Mutating a minibinder against a NifU C-terminal domain-containing protein

The target, a NIF system FeS cluster assembly NifU C-terminal domain-containing protein, has this sequence: MNSMADIDPQMILDSVGPVQAILDAHDGVVNVMDTSGGVITISLEGGCTGCSSTPMTAMQIYYSLMKLDQVNDVIFVNGELPAYMRSFINQKLGIEQ

The starting binder, 65 residues long, has this one: RNSLSREEFKKMARDDIEFLKEAKEFIKKEIEELAGKDQKEAEELKKMLKAIEEWIEMFKKLLES

The two are predicted to dock like this:
């Protein structure tokens, strides 16, 4: 077990680099609310006009971060990640939830 | 901001595209499964499929820059 110092904020930024570039072009906002214990808590803001883009954003971020050995879980404050997508990604990455 | 070199950034974008292609195939199968059972949910998945296709194209544009 280790403190928040084990999660380098730069590692998070690097892992979502291409995703962030797309979001910047569409005024999407990703807030990292907490990283304690390797559990990354994320708030997605900037509005969801059409709604289908928000689950897509959550899916991309979940995949990008769960690949990191230092990340134990990723939680979206507003539940934007559909359960079937979480299951698909966990299966792809070999993660037992 | 990220500290990725251009080459690292492009490699990540290519990995993202490959992941999305796999997700696309998964969603297509789910749509086929639901078409004869729950057409309303199948239509919601079609919206997700369209979004996946749009994101693939946006990632491809990042590779061109």
């Amino acid at each position: 077990m280790n403190s928040m110092a084990d999660i380098d904020p730069q590692m998070i930024l690097d892992s979502v680099g291409p995703v962030q570039a797309i979001l910047d072009a569409h005024d999407g906002v990703v807030n990292v609310m907490d990283t304690s214990g390797g559990v990354i808590t994320i708030s997605l803001e900037g509005g969801c006009t059409g709604c289908s883009s928000t689950p897509m954003t959550a899916m991309q971020i979940y995949y990008s971060l769960m690949k990191l050995d230092q990340v134990n879980d990723v939680i979206f404050v507003n539940g934007e990640l559909p359960a079937y997508m979480r299951s698909f990604i966990n299966q792809k990455l070999g993660i037992e939830q | 901001r990220n500290s990725l070199s251009r080459e690292e950034f492009k490699k990540m974008a290519r990995d993202d595209i490959e992941f999305l292609k796999e997700a696309k195939e998964f969603i297509k199968k789910e749509i086929e499964e639901l078409a004869g059972k729950d057409q309303k949910e199948a239509e919601e998945l079609k919206k997700m499929l369209k979004a996946i296709e749009e994101w693939i194209e946006m990632f491809k544009k990042l590779l061109e820059s």

The site is mostly helical. The binder's N-terminal loop lies along target Q10 and D14. Its two helices cover hydrophobic target residues from P18 to L23, a central stretch including M56, Q60 and Y63, and a patch running from Y84 to K92. All structures and binding effects here are predictions, not measurements. Mutations always refer to the binder, and each variant is built on the current lead, initially the starting design.

R1F+F19K changes a residue whose backbone hydrogen-bonds to target Q10 and a ring that rests against target M59, Q60, Y63, I89 and K92. It is expected to lower affinity sharply. No reliable binding pose emerges. A lysine seems ill suited to a largely hydrophobic patch beside another positive charge, though R1F may contribute.

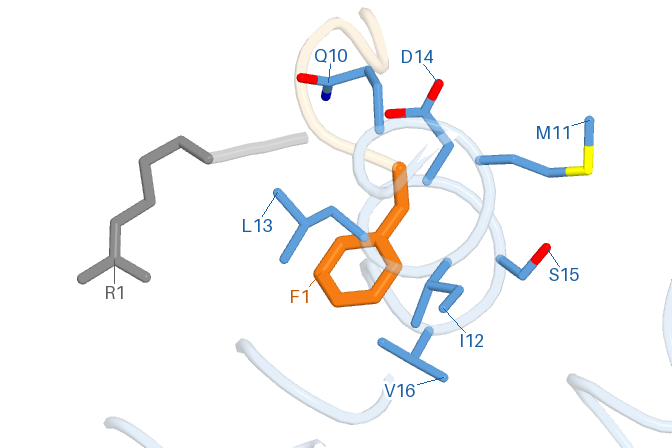
R1F laid onto the earlier design's pose near target Q10 and D14, with the old side chain gray, the new one orange and target residues blue. Dashes in these pictures mark polar contacts in a single prediction; a bond that most other predictions lack is treated as absent in the text.

F9M+F26V replaces two rings, F9 on target G17, P18 and A21, and F26 on target F88. In simulations, this variant is predicted to bind less favorably than the current lead. M9 misses A21, V26 still meets F88, and neighboring contacts fall away. The smaller side chains probably cover these surfaces less well.

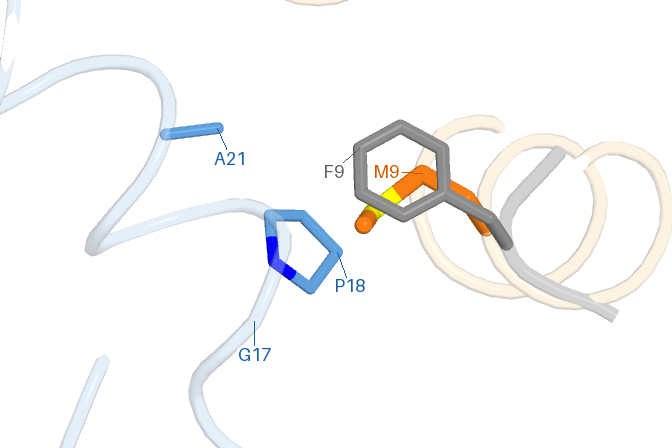
F9M beside target G17, P18 and A21.

L20H+F26I alters the leucine against target M56 and Q60 and the ring on target F88. Introduced into the current lead, it produces a large predicted loss in binding. H20 hydrogen-bonds to Q60 but leaves M56, I26 touches target Y84 and F88, and the binder's N-terminal hydrogen bonds disappear. A rigid histidine or a β-branched isoleucine may shift how the helix sits.

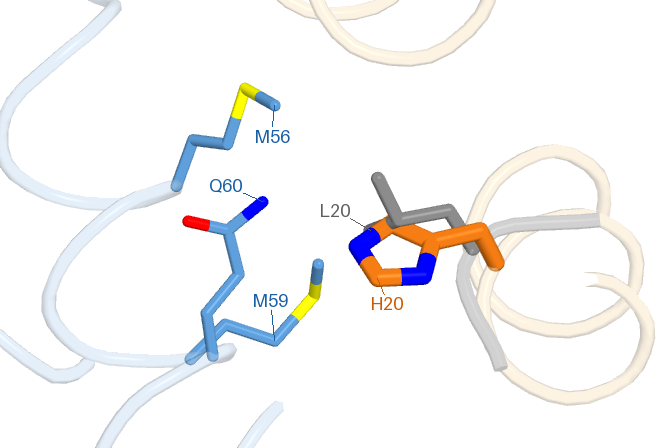
L20H beside target M56, M59 and Q60.

E22D+M48H shortens the acid paired with target K92 and replaces a methionine lying on target P55 and M56. It is predicted to enhance affinity and becomes the current lead. D22 keeps the salt bridge. H48 keeps the methionine's partners, adds target Y84 and M85, and hydrogen-bonds to Y84. A ring that can both pack and hydrogen-bond plausibly suits this spot, although neither mutation is tested alone.

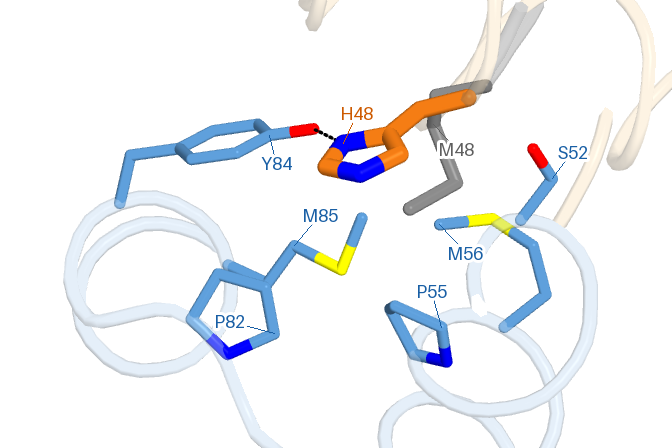
M48H among target P55, M56, Y84 and M85.

L45V+F59Y changes the leucine on target Y84 and the ring against target P18, V19, I22 and Q60. It may leave the binder about equally potent, by prediction, and is not adopted. V45 still reaches Y84, while Y59 gains a hydrogen bond to Q60 but loses V19 and I22. The polar gain and packing losses may cancel.

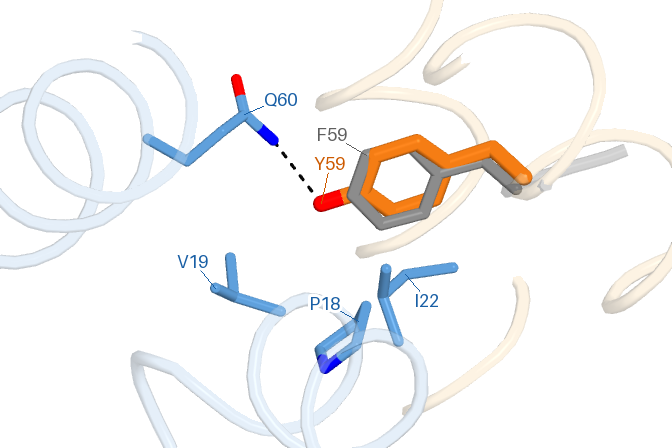
F59Y beside target P18, V19, I22 and Q60.

S3K+L62Y replaces a serine that hydrogen-bonds to target D14 and a leucine on target P18, A21 and I22. Its predicted affinity probably sinks far below the current lead's. Neither new residue stays in touch with the target, and binder R1 and N2 also let go. Lysine might seem a natural partner for D14, but the short serine apparently fits better; tyrosine may also be too bulky at 62.

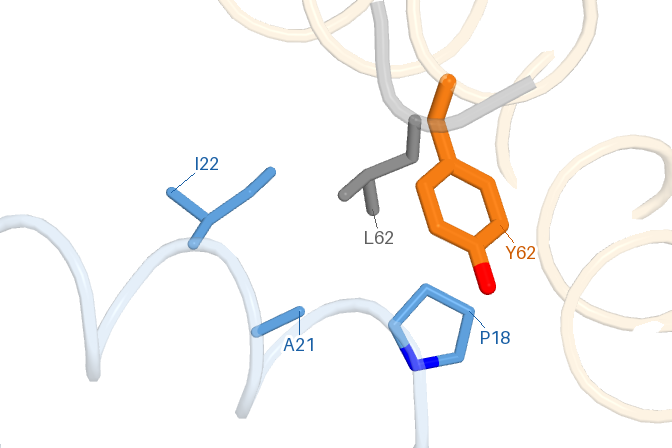
L62Y near target P18, A21 and I22.

E7I+M58G+F59Y combines changes to a glutamate with no lasting target contact, a methionine on target I22, and the ring spanning target P18, V19, I22 and Q60. It is expected to raise affinity, and all three mutations enter the current lead. I7 stays off the target and G58 only grazes I22. Y59 again hydrogen-bonds to Q60, this time retaining I22. Removing the methionine may give the tyrosine room, but the contacts cannot apportion the credit.

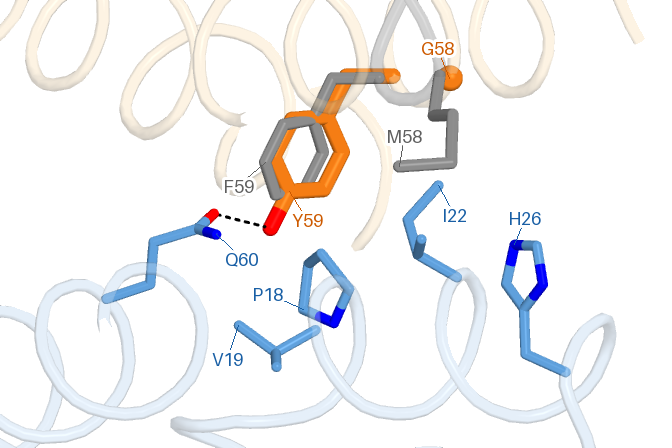
F59Y and M58G near target P18, V19, I22 and Q60.

W55M+Y59W changes the tryptophan lodged among target V19, I22, L23, T57 and Q60, along with the tyrosine bonded to Q60. In simulations, its computed binding is far less favorable than the current lead's. M55 reaches only target M56 and Q60, and W59 makes broad contact but lacks the hydrogen bond. A large ring at 59 apparently cannot make up for vacating the pocket at 55.

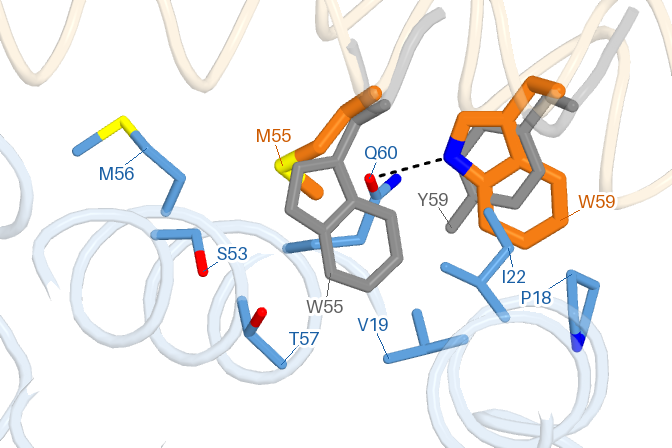
W55M and Y59W around target V19, I22, T57 and Q60.

N2D+A23P+L62S alters residues touching target D14 and G17, M59 and F88, and A21 and I22, respectively. Together they produce a large predicted loss in binding, and the binder finds no dependable placement. Each is a plausible cause: aspartate brings negative charge near D14, proline disrupts helices, and serine gives up hydrophobic surface.

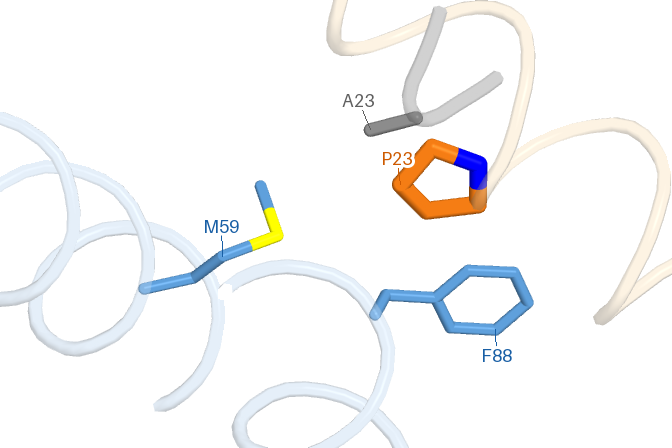
A23P near target M59 and F88.

N2L+L4G+M12Q changes two loop residues flanking target D14 and a methionine on target S15 and P18. It is predicted to reduce affinity relative to the current lead. Q12 keeps those partners and hydrogen-bonds to the backbone of D14, but L2 and G4 disengage, and binder R1 and S3 lose their hydrogen bonds. The new bond probably cannot repay the loss of the loop.

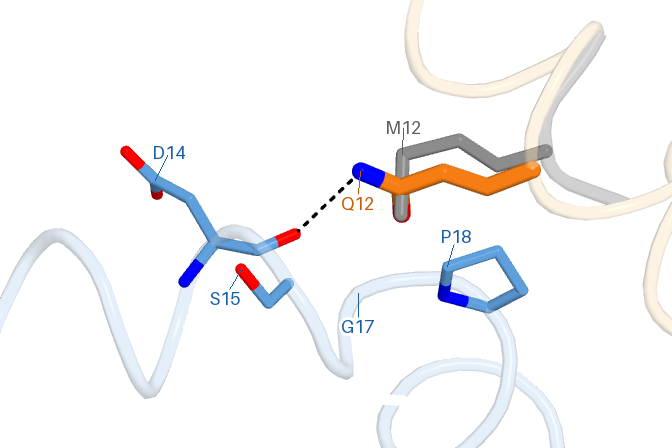
M12Q beside target D14, S15 and P18.

S3I+A13I+Y59I replaces the serine bonded to target D14, an alanine brushing target P18, and the tyrosine on target P18, I22 and Q60. The modelled result may be a less potent binder. I13 settles against P18, but I3 and the loop residues before it detach, and I59 keeps only I22. Both lost hydroxyls made hydrogen bonds that isoleucine cannot, which may explain the decline.

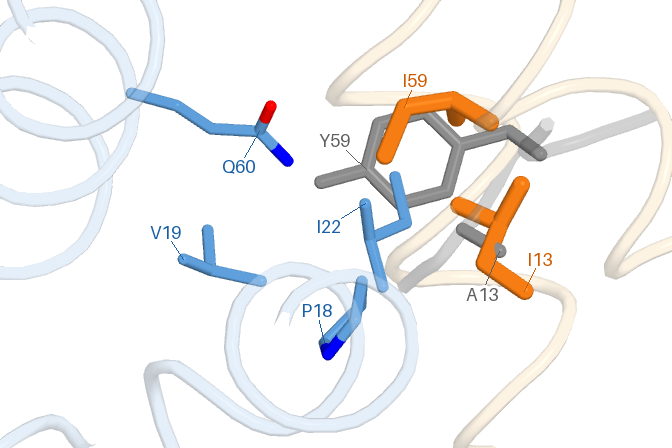
Y59I and A13I around target P18, V19, I22 and Q60.

R1K+F9A changes the residue whose backbone binds target Q10 and the ring on target P18 and A21. Its computed affinity probably falls well below the current lead's. A9 scarcely reaches P18, and K1 comes away along with binder N2 and a bond from binder S3. The ring may help seat the nearby loop, though R1K could also be responsible.

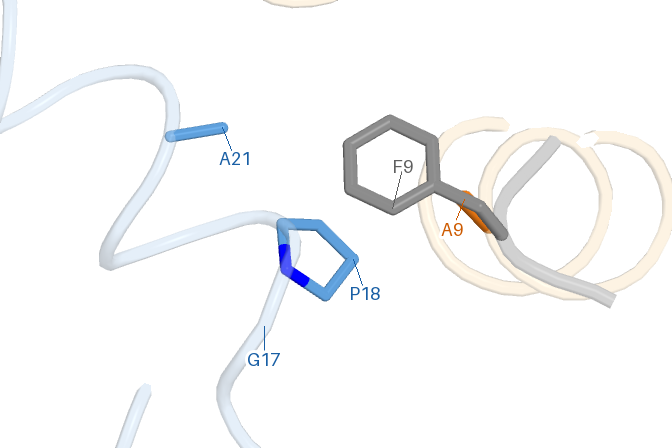
F9A beside target G17, P18 and A21.

A23L+F26M enlarges the alanine facing target M59 and F88 and replaces the ring on target Y84 and F88. It is expected to leave affinity essentially intact, and the current lead stays. Both new residues keep the old partners. This patch seems to accept other hydrophobic shapes, at least in this pairing.

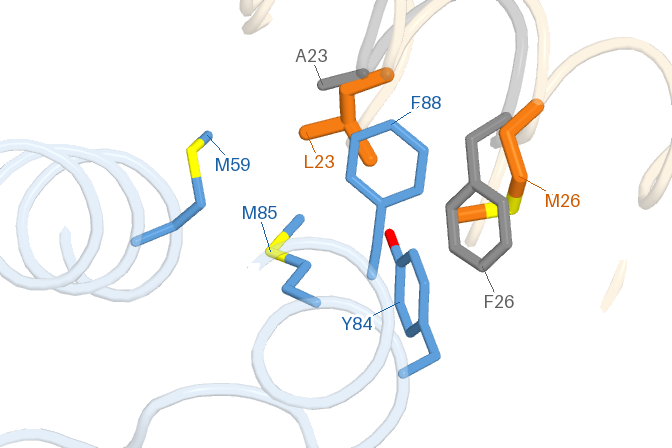
F26M and A23L against target M59, Y84, M85 and F88.

A23M+W55H changes the same alanine and the tryptophan among target V19, I22, L23, T57 and Q60. In the modelled complex, it is predicted to bind less favorably than the current lead. M23 extends to target M85 and I89. H55 touches target M56 and hydrogen-bonds to Q60, but abandons the hydrophobic pocket. As with W55M, that vacancy is the likely cost.

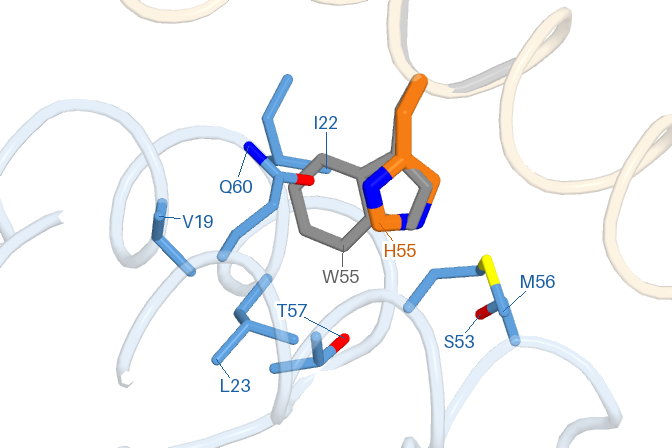
W55H near target V19, I22, L23, M56 and Q60.

A23I+F26V returns to the pair facing target M59, Y84 and F88. Introduced into the current lead, it produces a predicted loss in binding. I23 adds target M85, while V26 keeps only F88. Every variant with valine or isoleucine at 26 has now done worse, whereas the methionine variant held level. β-branching may suit this helical position poorly, though other mutations accompany each case.

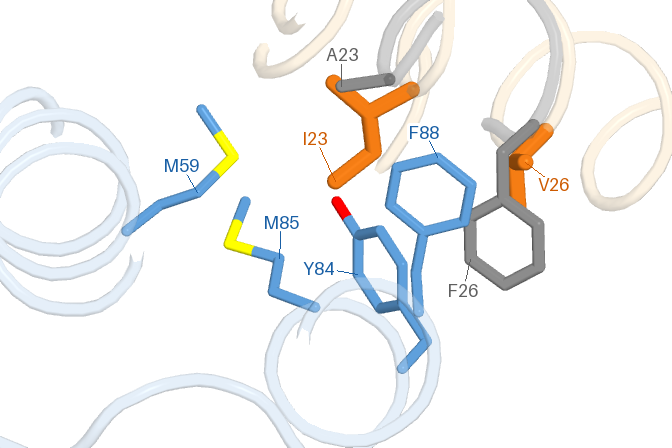
A23I and F26V against target M59, Y84, M85 and F88.

L4S+D22G removes the leucine beside target D14 and the acid paired with target K92. It is predicted to reduce affinity. S4 loses touch with the target, as do binder R1 and N2, and G22 merely skims target F88. The loosened loop and the missing salt bridge could both matter.

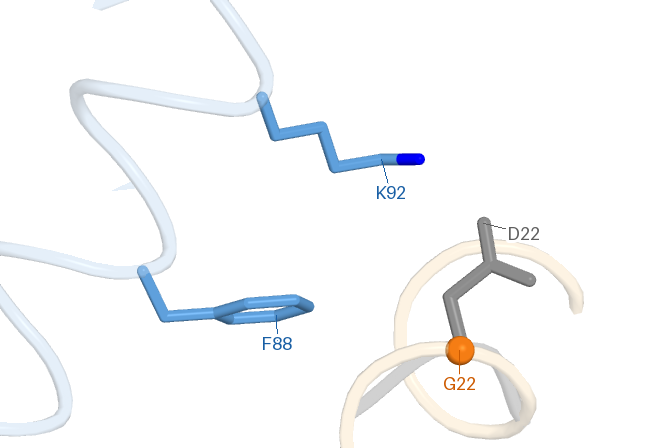
D22G near target F88 and K92.

D16N+L20N changes an aspartate lightly touching target P18 and S64 and a leucine against target Q60. It may make the binder more potent, according to the prediction, and becomes the current lead. N16 remains in only light contact, now also with target V19 and Y63, while N20 hydrogen-bonds to Q60. Histidine made that bond too, in a variant that fared badly, so asparagine's compact shape may matter. Removing a charge at 16 could also help.

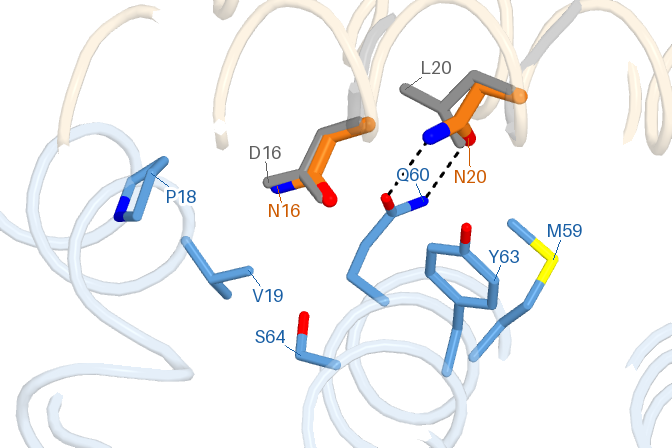
D16N and L20N near target P18, Q60, Y63 and S64.

N16F+I27A replaces that lightly engaged asparagine and the isoleucine on target Y84 and M85. Its predicted affinity probably stays level with the current lead's, so it is not kept. F16 lies against target P18, V19, Q60, Y63 and S64, while A27 nearly loses its partners. A gain at one position may offset a loss at the other.

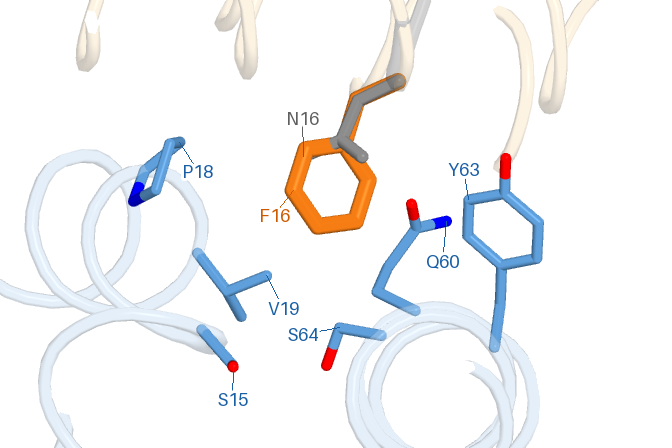
N16F among target P18, V19, Q60, Y63 and S64.

The best design overall carries E7I+D16N+L20N+E22D+M48H+M58G+F59Y. It is predicted to bind far better than the starting design, with a confidently modelled interface.

Its sequence is: RNSLSRIEFKKMARDNIEFNKDAKEFIKKEIEELAGKDQKEAEELKKHLKAIEEWIEGYKKLLES

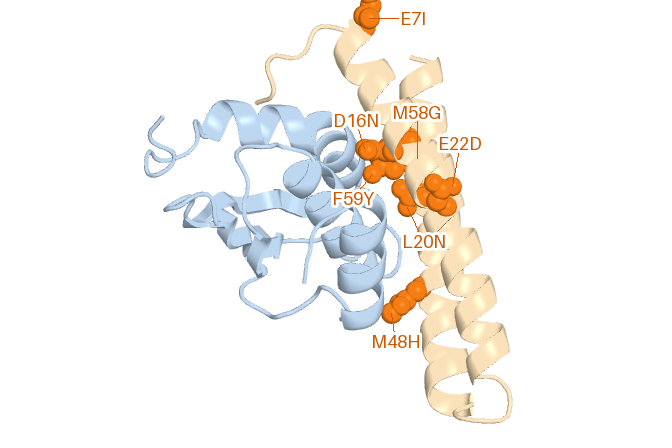
The final complex, with the target pale blue, the binder pale orange and the side chains that differ from the start as orange spheres.

For this target, the predictions favor hydrophobic anchors with a few well-placed polar groups. Binder W55 fills the pocket at target V19, I22 and L23, while binder F9, M12 and L62 cover the surface around target P18. Binder F19 and F26 lie against target F88 and its neighbors. The favored polar partners are asparagine at 20 and tyrosine at 59 for target Q60, histidine at 48 for target Y84, and an acid at 22 for target K92. The N-terminal loop does best left intact, with binder S3 bonded to target D14.

Positions 16 and 23 appear to have room for larger hydrophobic residues, without a clear gain. The predictions argue against shrinking the rings at 9 and 55, disturbing the loop, and placing lysine at 19, proline at 23 or β-branched residues at 26. Because every variant combines mutations, each of these single-position preferences remains an inference.